Designing a minibinder against protein N-terminal glutamine amidohydrolase

The surface that the binder covered on protein N-terminal glutamine amidohydrolase was made mostly of loops, with some strand and helix, and it mixed hydrophobic side chains with charged ones. Every structure and binding outcome here came from computation, not measurement.

The target sequence was: MSNIIPKREKCVYTSCYCEENIWKLCEHVKHTHPEEIDCFYIVFISNKNKTIPIWMQRAADNPNDAVVWDYHVILVQKSTSSSFVYDLDTLLSFPCPFDEYAEKALGQENRFQKKYIRYFRVIPAKIFLETFASDRSHMFSDGEWKMPPPDYPCIKTEECTNNLDDFISMDPRIKHGEVFVLKDFVHHFSSFHS

The starting 80-residue binder was: GLTEEQRIEYQHFKRDLRQLRNGEDPEEIRKFLKENKERAEEIEKLVDSLLRFEEFRKENPGDIKLYELVREIARELKKQ

The binder's first helix made most of the contacts. Its Ile8 rested against target Pro53, Trp55, Phe112 and Tyr116, with binder His12 and Arg15 a turn and two turns along. Binder Lys14 and Arg18 formed salt bridges with target Asp61.

When the binder was given glutamine 19 to arginine, it was predicted to bind better. The glutamine, on the first helix, had made no lasting contact, whereas the longer, positive arginine formed a salt bridge with target Asp70. Binder Arg15 also gained a bridge to that aspartate. This variant became the running best.

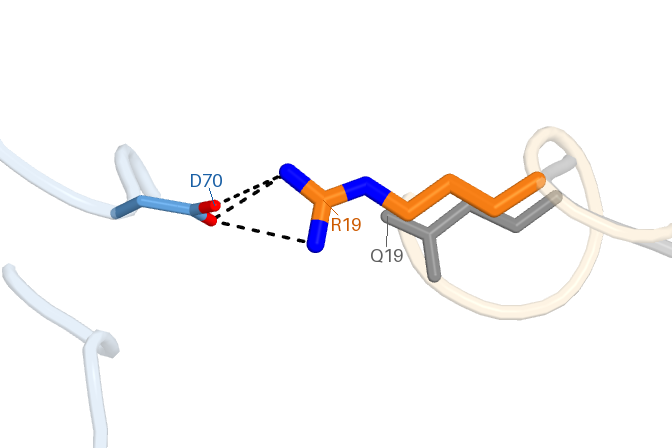
Glutamine 19 to arginine, with the old side chain in gray, the new one in orange and target Asp70 in blue. Throughout, dashed lines are the polar contacts of just the one model drawn; a bond that most other predictions lack is treated as absent in the text.

For the variant combining glutamate 4 to tryptophan, glutamate 9 to leucine and histidine 12 to valine, predicted affinity fell relative to the running best. The tryptophan lay against target Trp55, Arg111 and Phe112, where glutamate had only grazed Trp55. However, position 9 lost its salt bridge to target Lys115, and positions 9 and 12 lost hydrogen bonds to target Tyr116. The polar losses may have outweighed the added packing, and the variant was dropped.

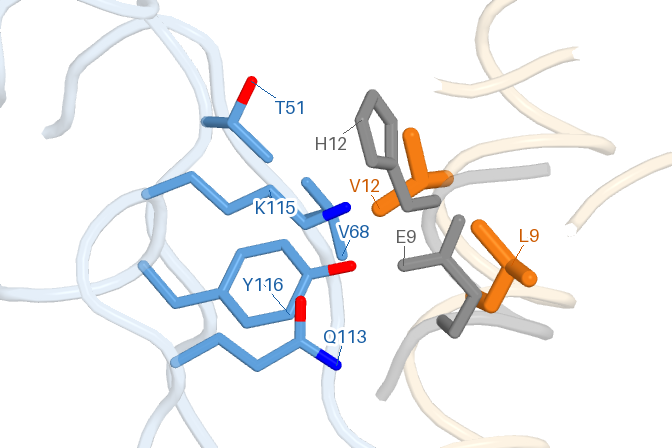
Histidine 12 to valine and glutamate 9 to leucine, with target Thr51, Val68, Gln113, Lys115 and Tyr116.

As a result of arginine 19 to lysine, computed affinity decreased, so arginine stayed. Both side chains bridged to target Asp70, leaving the difference unexplained by the contacts. Arginine's broader charged group may have met the carboxylate with better geometry.

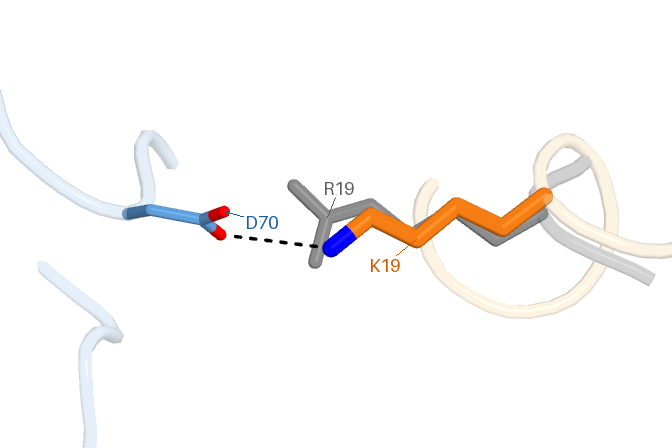
Arginine 19 to lysine, with target Asp70.

Given glutamate 5 to glycine, glutamate 9 to phenylalanine and arginine 21 to lysine, the binder was expected to bind far worse. In the running best, Glu5 touched target Gln113, Glu9 engaged target Lys115 and Tyr116, and Arg21 bridged to target Asp142. The variant could not be placed reliably on the target and was discarded, with no single substitution identifiable as the cause.

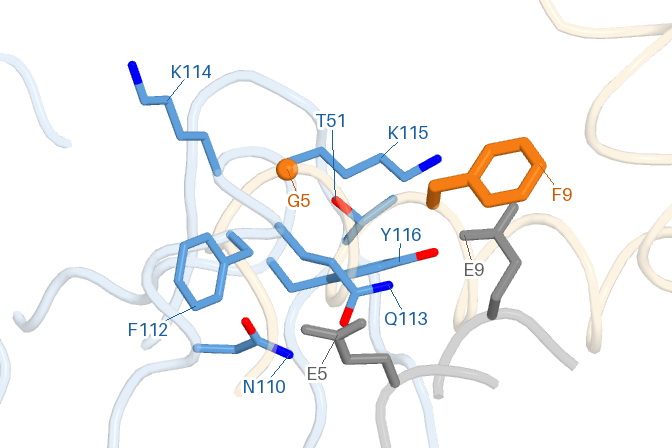
Glutamate 5 to glycine and glutamate 9 to phenylalanine, overlaid on the earlier pose near target Gln113, Lys115 and Tyr116.

For the glutamate 9 to tyrosine variant, predicted affinity fell sharply, and the binding arrangement became uncertain. A bulky, neutral ring probably could not replace a carboxylate that had paired with target Lys115 and accepted a hydrogen bond from Tyr116. Glutamate was retained.

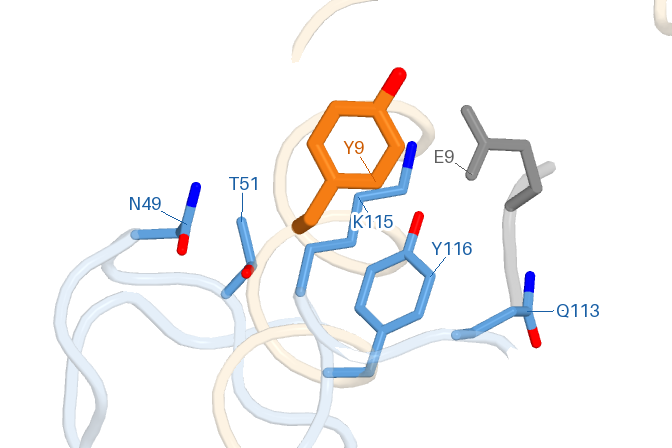
Glutamate 9 to tyrosine, overlaid on the earlier pose near target Thr51, Gln113, Lys115 and Tyr116.

As a result of arginine 7 to leucine, modelled affinity decreased greatly, leaving no dependable picture of the complex. This first-helix arginine had formed a salt bridge with Asp65 in a target loop, and leucine's lack of charge was a plausible cause. The running best was unchanged.

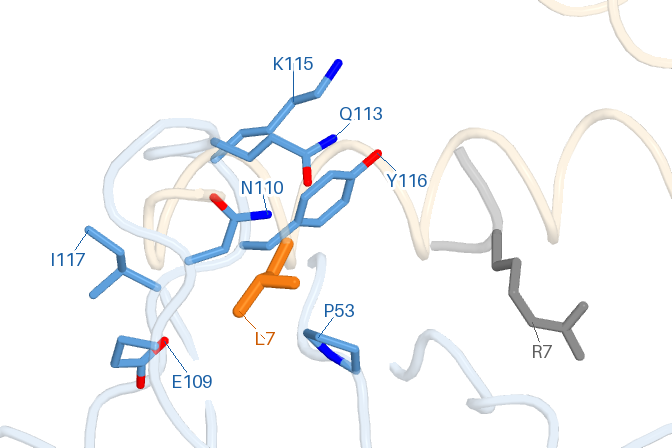
Arginine 7 to leucine, overlaid on the earlier pose with target Pro53, Gln113, Lys115 and Tyr116.

With glutamate 9 to proline, the binder was predicted to bind far worse, and its position was unresolved. Proline removed the carboxylate facing target Lys115 and Tyr116 and, lacking a backbone amide hydrogen, may also have disrupted the helix. It was not kept.

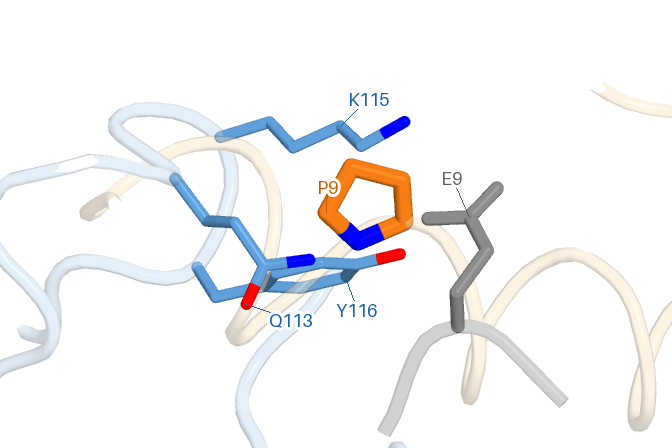
Glutamate 9 to proline, overlaid on the earlier pose near target Gln113, Lys115 and Tyr116.

For the variant with glutamate 5 to serine, glutamate 9 to threonine and arginine 19 to asparagine, computed affinity fell far below the running best. Its contacts could not be established, but short, neutral side chains could not have preserved the salt bridges to target Lys115 and Asp70. That loss may have contributed, and the variant was set aside.

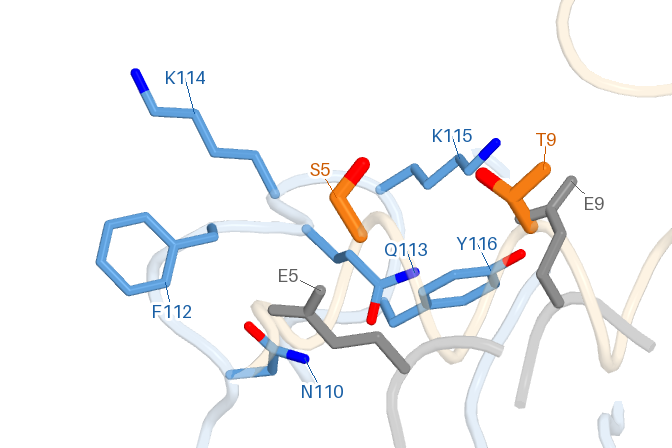
Glutamate 5 to serine and glutamate 9 to threonine, overlaid on the earlier pose near target Gln113, Lys115 and Tyr116.

As a result of arginine 21 to tyrosine, predicted affinity decreased steeply, and no trustworthy placement emerged. The arginine had reached from a binder loop to target Asp142, suggesting that a charge pair outside the main helix also mattered. Arginine remained.

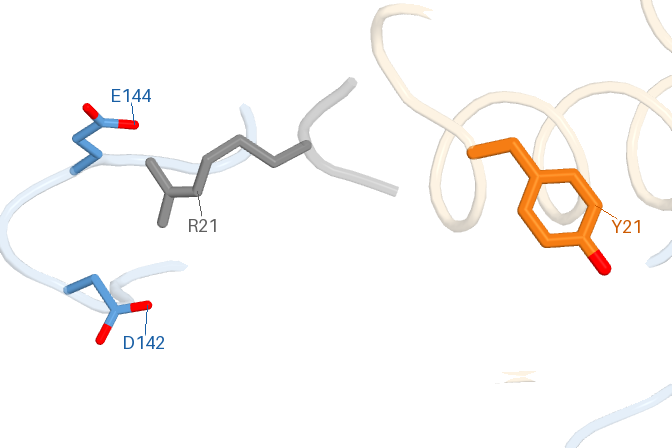
Arginine 21 to tyrosine, overlaid on the earlier pose near target Asp142 and Glu144.

When the binder was given phenylalanine 53 to methionine, it was predicted to bind far better. Neither residue at this loop position made sustained contact with the target, so the contacts did not explain the gain. Flexible methionine perhaps changed how the binder's own fold settled. This variant became the running best.

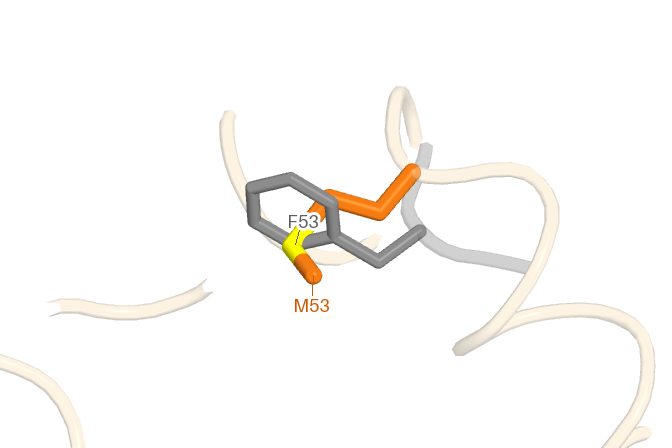
Phenylalanine 53 to methionine, with no target residue close enough to draw.

For the variant with glutamate 5 to aspartate, glutamate 9 to isoleucine and glutamate 42 to aspartate, modelled affinity fell a long way. Binder Glu5 had leaned on target Asn110 and Gln113, Glu9 by now only brushed target Gln113 and Tyr116, and Glu42, on the third helix, bridged to target Lys115. With the new arrangement uncertain, shortened reach and a branched residue in the helix were only possible explanations. None of the substitutions was kept.

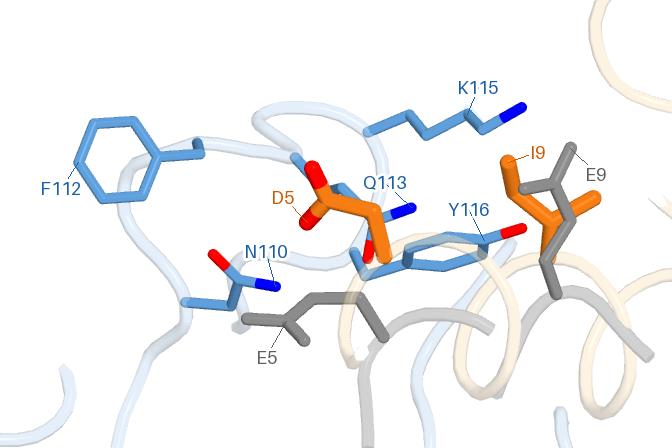
Glutamate 5 to aspartate and glutamate 9 to isoleucine, overlaid on the earlier pose near target Asn110, Gln113, Lys115 and Tyr116.

After leucine 20 to methionine, predicted affinity held about level. This loop position had no persistent target contact in either form. Elsewhere, binder Gln11 gained a hydrogen bond to target Asp65 while binder Arg18 lost its bridge to target Asp61, possibly an even trade. Leucine stayed.

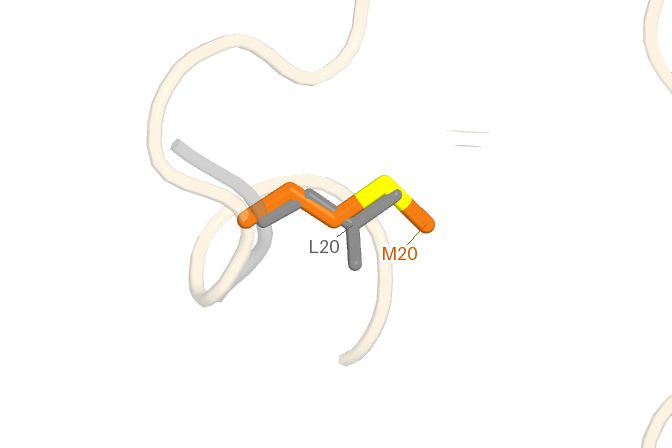
Leucine 20 to methionine, with no target residue close enough to draw.

Given glutamate 5 to asparagine, lysine 37 to proline and glutamate 44 to aspartate, the binder was expected to bind better. Where glutamate had simply rested against the target loop, asparagine hydrogen-bonded to the backbone of Arg111 and Gln113 and lay against Phe112, which binder Ile8 now touched again. Positions 37 and 44, on the third helix, made no regular target contact before or after. No substitution could be credited alone, and all three entered the running best.

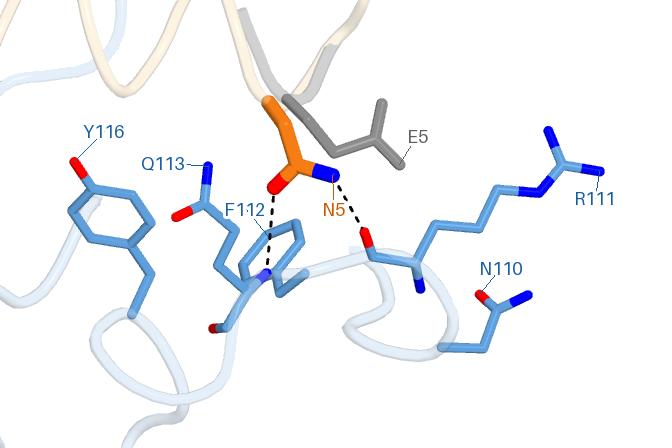
Glutamate 5 to asparagine, with target Asn110, Arg111, Phe112, Gln113 and Tyr116.

For the asparagine 5 to aspartate variant, computed affinity stayed roughly level. Aspartate touched and hydrogen-bonded to target Gln113 but gave up the contacts with Arg111 and Phe112, and binder Glu9 no longer pressed against Gln113. Asparagine's particular contacts therefore seemed dispensable, although it remained in the running best.

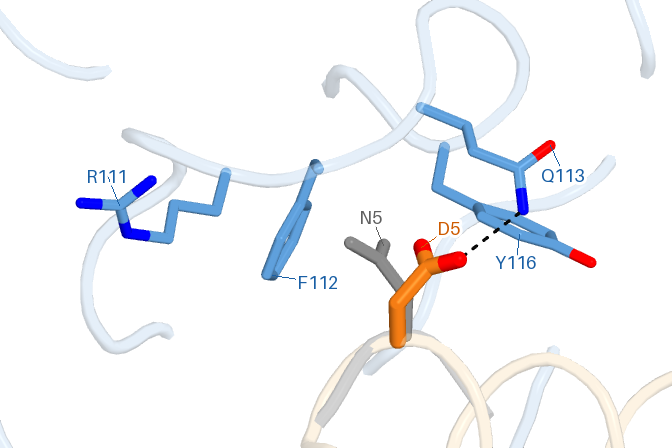
Asparagine 5 to aspartate, with target Arg111, Phe112, Gln113 and Tyr116.

As a result of arginine 15 to lysine, predicted affinity decreased greatly. Lysine kept the salt bridge to target Asp70 and lay against Val68 and Trp69, but lost the hydrogen bonds to the backbone of target Lys50 and Val68. Charge alone was apparently insufficient where arginine's flat guanidinium group could reach several acceptors at once. Arginine was retained.

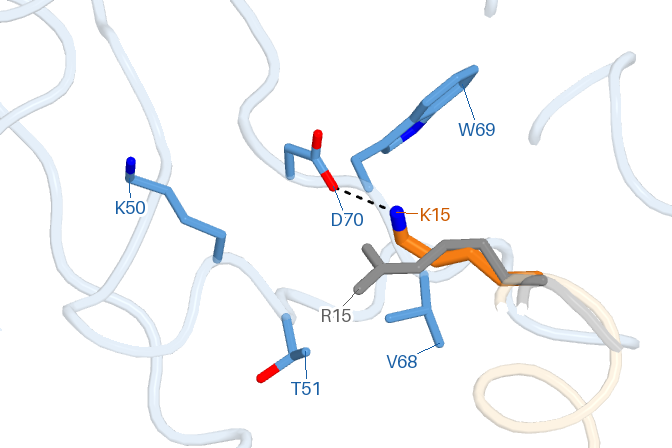
Arginine 15 to lysine, with target Lys50, Thr51, Val68, Trp69 and Asp70.

The best design overall carried glutamate 5 to asparagine, glutamine 19 to arginine, lysine 37 to proline, glutamate 44 to aspartate and phenylalanine 53 to methionine. It was predicted to bind far better than the start, with a confidently modelled interface.

Its sequence was: GLTENQRIEYQHFKRDLRRLRNGEDPEEIRKFLKENPERAEEIDKLVDSLLRMEEFRKENPGDIKLYELVREIARELKKQ

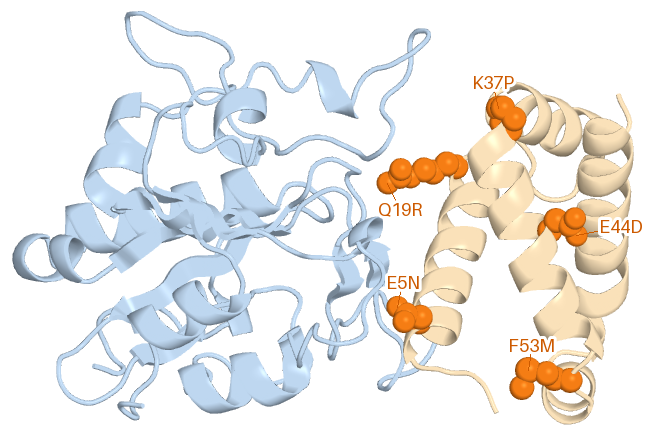
The final complex, with the target in pale blue, the binder in pale orange and side chains that differ from the start as orange spheres.

The predictions favored a binder helix presenting positive side chains to the target's aspartates: Arg15 and Arg19 to Asp70, and Lys14 and Arg18 to Asp61. They also favored glutamate at binder position 9, near target Gln113 and Tyr116, and accepted either asparagine or aspartate at position 5. Binder Ile8 covered the hydrophobic patch, His12 hydrogen-bonded to target Tyr116, and Glu42 paired with target Lys115, though none of these three was tested alone. Away from the interface, methionine was strongly preferred to phenylalanine at binder position 53.

The substitutions to avoid, by these predictions, were lysine at binder positions 15 or 19, tyrosine or proline at 9, and the uncharged replacements tried for Arg7 and Arg21, even though the salt bridges of those two were not seen in the final interface.